Engineer: The target is a DUF1904 family protein from Bacillota: MPQLIFKGVKREDTIELSSKLPEKLSEMTGTPIDYFTIERPMTEYFSNGKEFEMYPLIEVIQFDRGLSLEKKMAELIQTEVKNLGYSECEVYFTHVSEDDYYE

The starting binder is an antibody Fv: VH: QVQLVQSGAEVKKPGASVKVSCKASGYTRGDNIIEWVRQAPRQGLEWMGEIFAYVDWLRLNQKFKDRVTMTRDTSTSTVYMELSSLRSEDTAVYYCARDEDYEPMAYWGQGTLVTVSS VL: DIVMTQTPLSLSVTPGQPASISCRSSQSLLHSRGKSFLYWYLHKPGQPPQLLIYEGSSRASGVPDRFSGSGSGTDFTLKISRVEAEDVGVYYCMQDLEPPYTFGGGTKVEIK

Folding the sequences together gives this model.
């Protein structure tokens, strides 16, 4: 863990992000690079009775690392996604308690 | 304990440049944002910018716009801040500081006095 | 830029007495869980600045429990329950919600 879930990002863009973003986040956070996982869900979105093309909405699942570091993680993710041509990118964190994590 | 060791004091003339180094000892790969902060005589603290020690990503205070450059040498765990077109008001102590998870600017270097005088 | 305003500019305190320092930001620093992008630093004579309080109210490692931070949103307070000689210096609040990160103007604390 961290687990990165790329909602609203194309498959080929997610593949490209997987080669660079975990390394940058590892260097930013000190978390070993092999702890990062990348997931792209196969999800359909709908609005007003129509299919909807979702903007990038990235979920980061990890232990709580503090406001300062997590905001910088979010900004890095947003920058890297927008560099691929997306006009928007939103990021949110889902925190797992260490007591709830078994390995 | 991580220590940040900065280069020594410098005296410069107006219009010159200065390059301050900040070396982490006890530092290991894979982390940390380095912040640069200065303090002019009898004045407060002023953030200049930040650089990631091992990644080409930096953010600068727009006040310094075209005058400040920050670089790194990952092989020596050293970051640099260069301020050009020096003016007398750039006389200050320049600090580097390292962030931690919850704690921005948790560890500070000893400071580098830069004096700009004609 | 987020403006950080500290009051008072200086304090003279009898040893063992409390001290209180205010910091106001020009916009909310509040995160959704009651924590704020607000930090307090102490700059003692002859030393680099040291972090005292992070996220508005949490004490940094090794900071005595006589230091406490409170407030949220735009109004913050640092309290020292019993000022000691080693607490002399200039106290700064700082925000890291967005660059440029900005400090308050400082509050000088000295012993009467």
């Amino acid at each position: 863990m961290p687990q990165l879930i790329f909602k609203g990002v194309k498959r080929e863009d997610t593949i490209e992000l997987s080669s660079k973003l975990p390394e940058k986040l590892s260097e930013m956070t000190g978390t070993p690079i092999d702890y990062f996982t990348i997931e792209r869900p196969m999800t359909e979105y709908f609005s007003n009775g129509k299919e909807f093309e979702m903007y990038p909405l990235i979920e980061v699942i990890q232990f709580d690392r503090g406001l300062s570091l997590e905001k910088k993680m979010a900004e890095l993710i947003q920058t890297e996604v927008k560099n691929l041509g997306y006009s928007e990118c939103e990021v949110y964190f889902t925190h797992v308690s260490e007591d709830d994590y078994y390995e | 304990q991580v220590q940040l060791v900065q280069s020594g004091a410098e005296v410069k003339k107006p219009g010159a440049s200065v390059k301050v180094s900040c070396k982490a000892s006890g530092y290991t790969r894979g982390d940390n944002i380095i912040e640069w902060v200065r303090q002019a005589p009898r004045q407060g603290l002023e953030w200049m910018g930040e650089i990631f020690a091992y990644v080409d990503w930096l953010r600068l205070n727009q006040k310094f716009k075209d005058r400040v450059t920050m670089t790194r040498d990952t092989s020596t765990s050293t970051v640099y801040m260069e301020l050009s077109s020096l003016r007398s008001e750039d006389t200050a102590v320049y600090y580097c500081a390292r962030d931690e998870d919850y704690e921005p600017m948790a560890y500070w270097g000893q400071g580098t006095l830069v004096t700009v005088s004609s | 830029d987020i403006v950080m305003t500290q009051t008072p500019l200086s304090l003279s305190v009898t040893p063992g007495q409390p001290a209180s320092i205010s910091c106001r930001s020009s916009q909310s620093l509040l995160h959704s869980r009651g924590k704020s992008f607000l930090y307090w630093y102490l700059h003692k004579p002859g030393q680099p600045p040291q972090l005292l309080i992070y996220e508005g109210s949490s004490r940094a490692s090794g900071v005595p429990d006589r230091f406490s931070g409170s407030g949220s949103g735009t109004d913050f307070t640092l309290k020292i329950s019993r000022v000691e000689a080693e607490d002399v210096g200039v106290y700064y609040c700082m925000q890291d919600l967005e660059p440029p990160y900005t400090f308050g103007g400082g509050t000088k604390v000295e012993i009467k």

How does it sit?

Analyst: Every structure and outcome here is a computational estimate, not a measurement. H: and L: mark the binder's heavy and light chains, target residues have no prefix, and numbering is sequential along each chain.

The site is mostly helical. H:Glu35, H:Glu50 and H:Asp99 form salt bridges with Lys72. CDR-H2 covers Glu27, Met28 and their neighbours, CDR-H3 meets the Asp64–Gly66 loop, and the light chain gathers around Leu67.

Engineer: L:Lys35 in CDR-L1 rests against Leu67. Rate L:K35F: helps, hurts, or neutral?

Analyst: It hurts predicted binding. Phenylalanine only grazes Leu67, and new salt bridges from L:Arg33 to Asp64 and Glu70 do not compensate. Flexible lysine probably fits here more easily than a rigid ring. The starting design remains the template, the best so far.

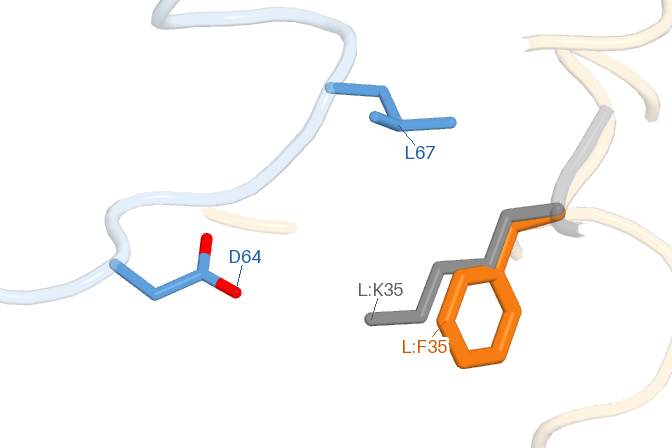
L:K35F is shown near Asp64 and Leu67, with the old side chain gray, the new one orange and target residues blue. In every panel, a dashed line is a polar contact in that particular model; the description keeps to bonds found in a majority of the models.

Engineer: H:Trp57 in CDR-H2 spans Met28, Glu75 and Leu76, while L:His31 in CDR-L1 touches Leu67. Label H:W57Q/L:H31I as gain, loss, or neutral.

Analyst: A large predicted loss, so the template stays. This candidate cannot be placed reliably on the target. Losing the broad tryptophan ring is a plausible cause, but neither mutation is isolated.

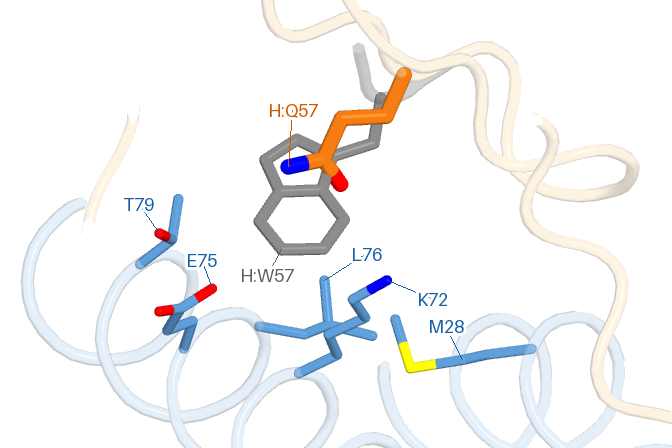
H:W57Q is shown with Met28, Lys72, Glu75 and Leu76.

Engineer: L:Asp96 in CDR-L3 hydrogen-bonds to Ser68. Would L:D96I mature affinity?

Analyst: No, predicted affinity stays about flat, and aspartate remains. Isoleucine lies against Ser68, perhaps making up in packing for the lost bond.

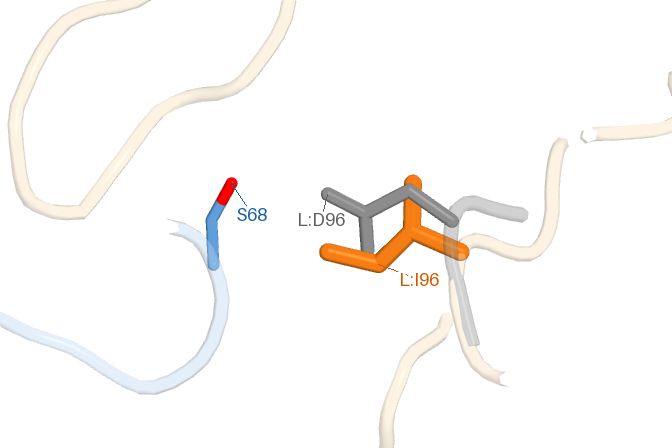
L:D96I is shown beside Ser68.

Engineer: H:Gly30 in CDR-H1 skims the target from Ser26 to Gly30. What does H:G30I do to the strength of the complex?

Analyst: Nothing notable is predicted, so glycine stays. Isoleucine finds no lasting contact, which suggests its bulk goes unused.

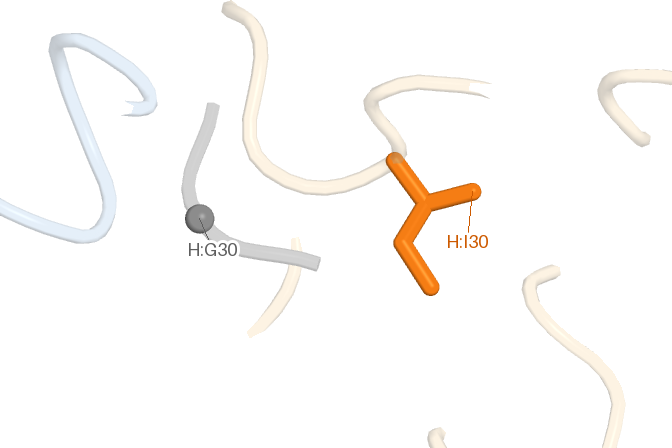
H:G30I is shown with the old binder laid onto the new pose and no target residue close enough to draw.

Engineer: H:Phe52 in CDR-H2 leans on Met28. Say what H:F52V does to the interaction.

Analyst: It tightens the modelled interaction, and this candidate becomes the template. Valine touches both Glu27 and Met28, and H:Trp57 now reaches Lys72. The smaller side chain may let the loop settle more snugly against the helices.

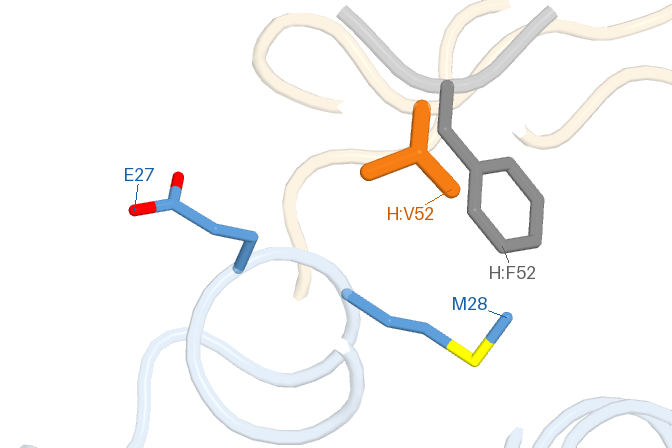
H:F52V is shown with Glu27 and Met28.

Engineer: In CDR-H3, H:Asp99 pairs with Lys72, while H:Tyr102 lies along Asp64, Arg65 and Gly66, hydrogen-bonding to the Asp64 backbone. Does H:D99T/H:Y102H hurt or help binding?

Analyst: Neither, by prediction, so the template stands. Threonine loses the salt bridge, histidine keeps the tyrosine's contacts, and L:Tyr39 gains a hydrogen bond to Ser68. That bond and the remaining acids around Lys72 may cushion the loss.

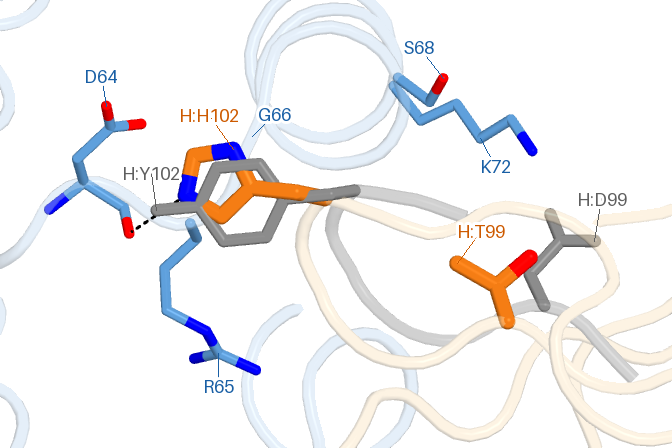
H:D99T/H:Y102H is shown with Asp64, Arg65, Gly66, Ser68 and Lys72.

Engineer: Back to L:His31, against Leu67. How does L:H31L rate?

Analyst: It hurts computed binding, and histidine stays. Leucine still touches Leu67, so the contacts do not explain the drop. Histidine's flat shape or polarity may matter, in which case isoleucine here could share responsibility for the earlier double mutation's loss.

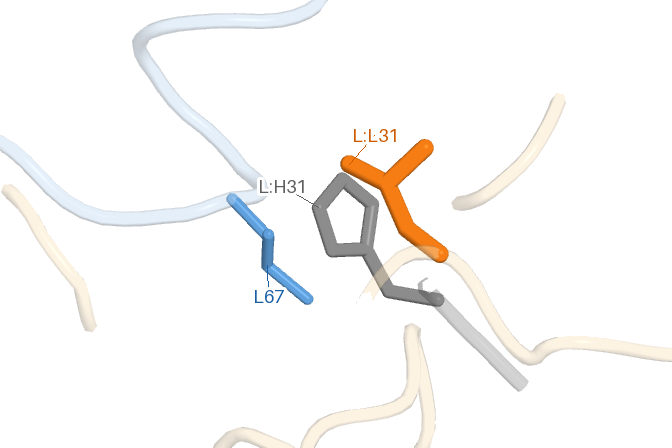
L:H31L is shown beside Leu67.

Engineer: H:Glu50 in CDR-H2 forms a salt bridge with Lys72. Is H:E50Q a gain, a loss, or neutral?

Analyst: Neutral in the prediction, and not carried forward. Uncharged glutamine hardly reaches Lys72, but H:Glu35 and H:Asp99 probably supply enough countercharge.

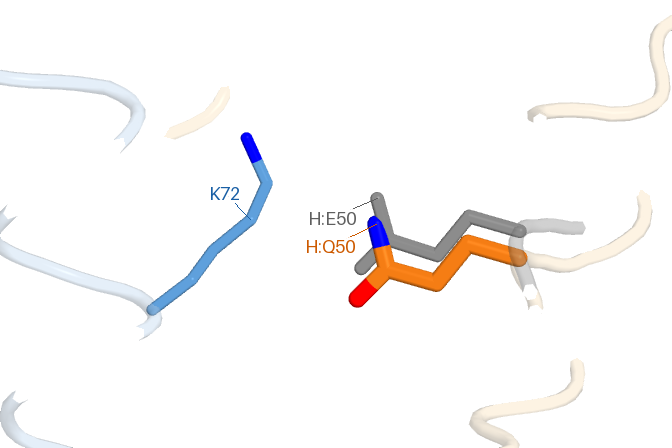
H:E50Q is shown beside Lys72.

Engineer: H:Tyr54 in CDR-H2 sits against Glu27. Would H:Y54K count as affinity-maturing?

Analyst: No, expected affinity is about level, and the template is unchanged. Lysine touches Glu27 without forming a salt bridge, so a nearby opposite charge seems insufficient by itself.

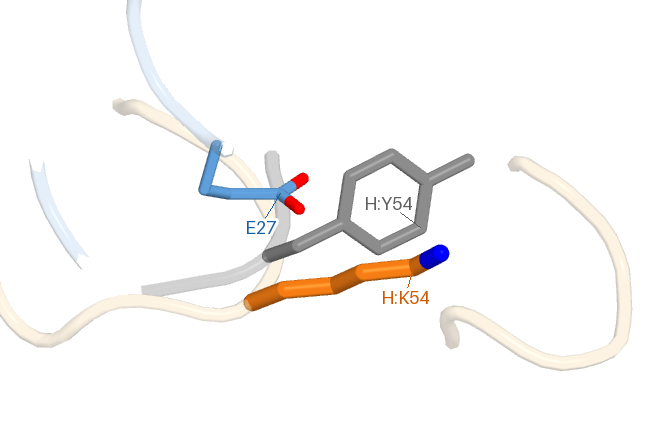
H:Y54K is shown beside Glu27.

Engineer: Next to that tyrosine, H:Val55 contacts Lys24 and Glu27. What does H:Y54R/H:V55I do to the complex?

Analyst: It is predicted to strengthen it, and both mutations join the template. Arginine keeps the packing against Glu27 and adds a salt bridge. Isoleucine keeps valine's partners and may fill the space more fully. This candidate alone cannot divide the credit.

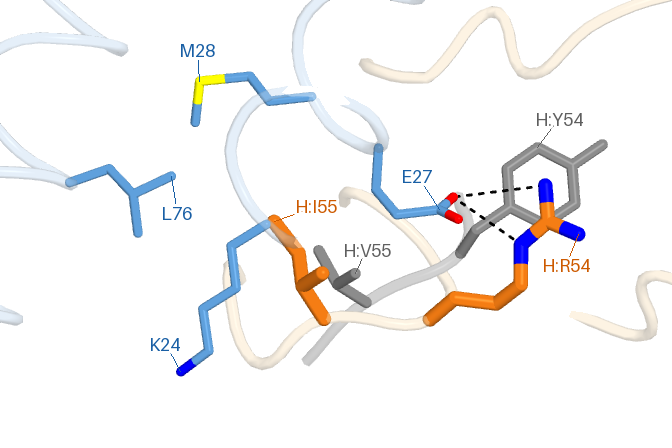
H:Y54R/H:V55I is shown with Lys24, Glu27, Met28 and Leu76.

Engineer: H:Tyr102 still covers the Asp64–Gly66 loop and bonds to its backbone. Say what H:Y102T does to the interaction.

Analyst: Nothing notable; the modelled interaction holds, and tyrosine stays. Threonine touches Gly66 and makes a backbone-to-backbone hydrogen bond with Arg65. Such a bond needs no ring, which may explain the tolerance.

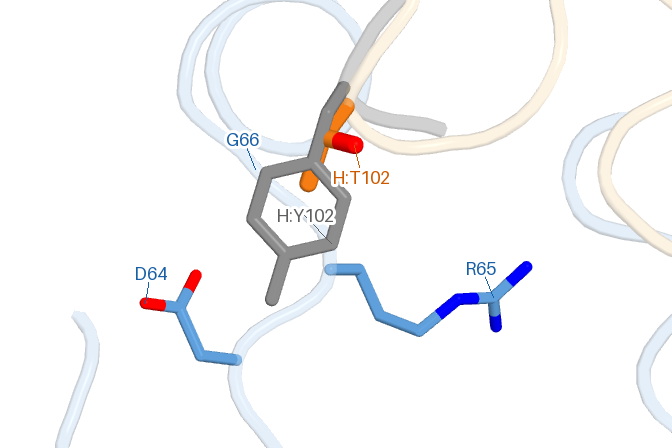
H:Y102T is shown with Asp64, Arg65 and Gly66.

Engineer: H:Ile33 in CDR-H1 contacts Met28 and Lys72 in this template. Say whether H:I33L hurts or helps.

Analyst: Neither, as computed, so isoleucine stays. Leucine keeps only Lys72, and H:Asn32 loses its hydrogen bond to the Glu27 backbone, while H:Tyr102 gains a backbone bond with Arg65. These shifts may roughly cancel.

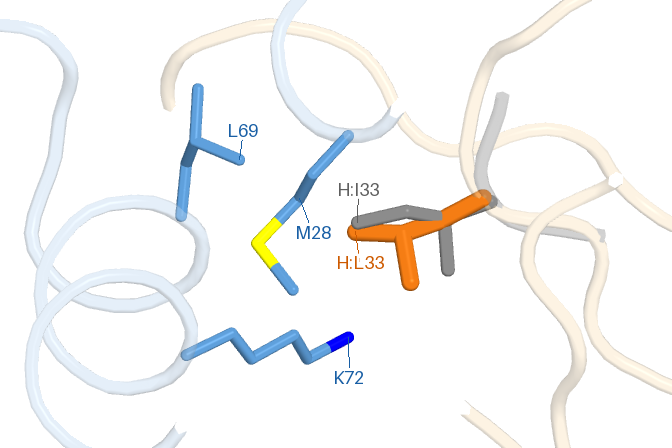
H:I33L is shown with Met28, Leu69 and Lys72.

Engineer: H:Arg54 pairs with Glu27, and L:Leu97 in CDR-L3 now just brushes Lys71. Rate H:R54K/L:L97D.

Analyst: Neutral for predicted binding, and neither is kept. Lysine touches Glu27 without the salt bridge, while aspartate gains a salt bridge and a backbone hydrogen bond with Lys71. One change may offset the other, or both may matter little.

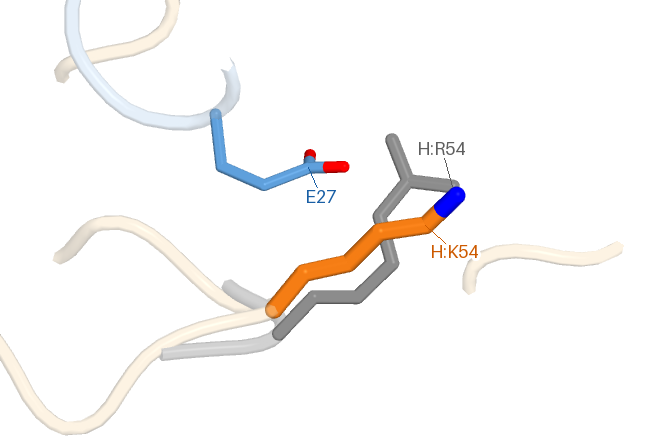
H:R54K is shown beside Glu27.

Engineer: In CDR-H2, H:Arg54 bridges to Glu27 and H:Arg59 to Glu75. Label H:R54N/H:R59K as gain, loss, or neutral.

Analyst: Predicted neutral, leaving the template as it is. Asparagine touches and hydrogen-bonds to Glu27, and lysine preserves the Glu75 bridge. The Glu27 salt bridge thus looks dispensable, hinting that H:Ile55 contributes to the earlier gain.

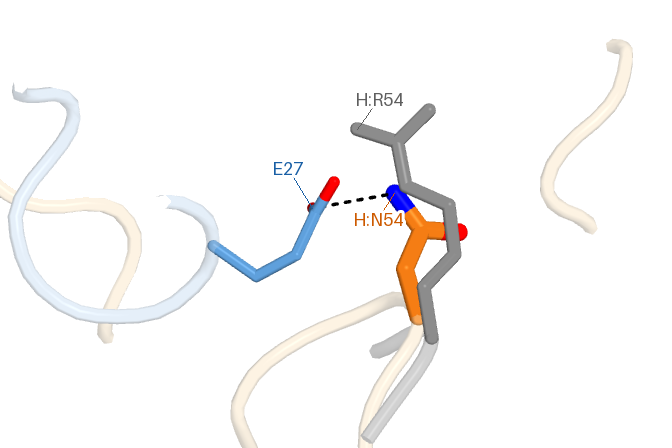
H:R54N is shown beside Glu27.

Engineer: H:Asp31 in CDR-H1 has no stable contact with the target. Would H:D31V mature affinity?

Analyst: Yes, it matures predicted affinity and enters the template. Valine meets Leu69, and H:Tyr102 gains a backbone bond with Arg65. The likely reason is that an unpaired charge gives way to a nonpolar group able to cover hydrophobic surface.

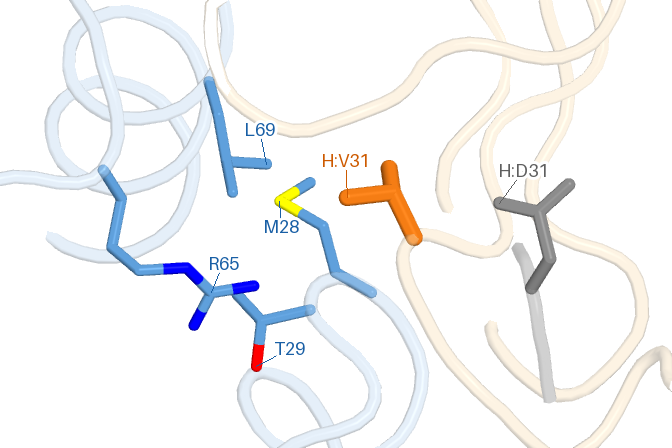
H:D31V is shown with Met28, Thr29, Arg65 and Leu69.

Engineer: Which candidate ranks best overall?

Analyst: The one carrying H:D31V/H:F52V/H:Y54R/H:V55I. It ranks far above the start, with a confidently predicted interface: VH: QVQLVQSGAEVKKPGASVKVSCKASGYTRGVNIIEWVRQAPRQGLEWMGEIVARIDWLRLNQKFKDRVTMTRDTSTSTVYMELSSLRSEDTAVYYCARDEDYEPMAYWGQGTLVTVSS VL: DIVMTQTPLSLSVTPGQPASISCRSSQSLLHSRGKSFLYWYLHKPGQPPQLLIYEGSSRASGVPDRFSGSGSGTDFTLKISRVEAEDVGVYYCMQDLEPPYTFGGGTKVEIK

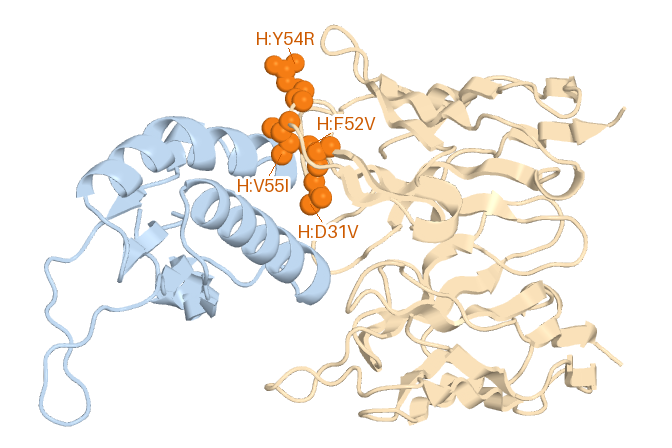
The whole final complex is shown with the target pale blue, the binder pale orange and side chains that differ from the start as orange spheres.

Engineer: What does this target want from a binder?

Analyst: The predictions favor branched nonpolar side chains against its helices: H:Val31 at Leu69, H:Val52 at Glu27 and Met28, and probably H:Ile55 at Lys24 and Glu27. H:Arg54 suits Glu27, though other polar residues appear acceptable there.

They also favor acids around Lys72, where either H:Glu50 or H:Asp99 seems expendable, though no candidate removes both. The best candidate keeps a positive charge facing Glu75 and an acid facing Arg65. H:Tyr102 bonds to the target's loop backbone, a role smaller polar residues can also fill.

The predictions argue against phenylalanine in place of H:Val52 or L:Lys35, leucine in place of L:His31, and especially losing H:Trp57 and L:His31 together. Added hydrophobicity appears to help only where its shape fits.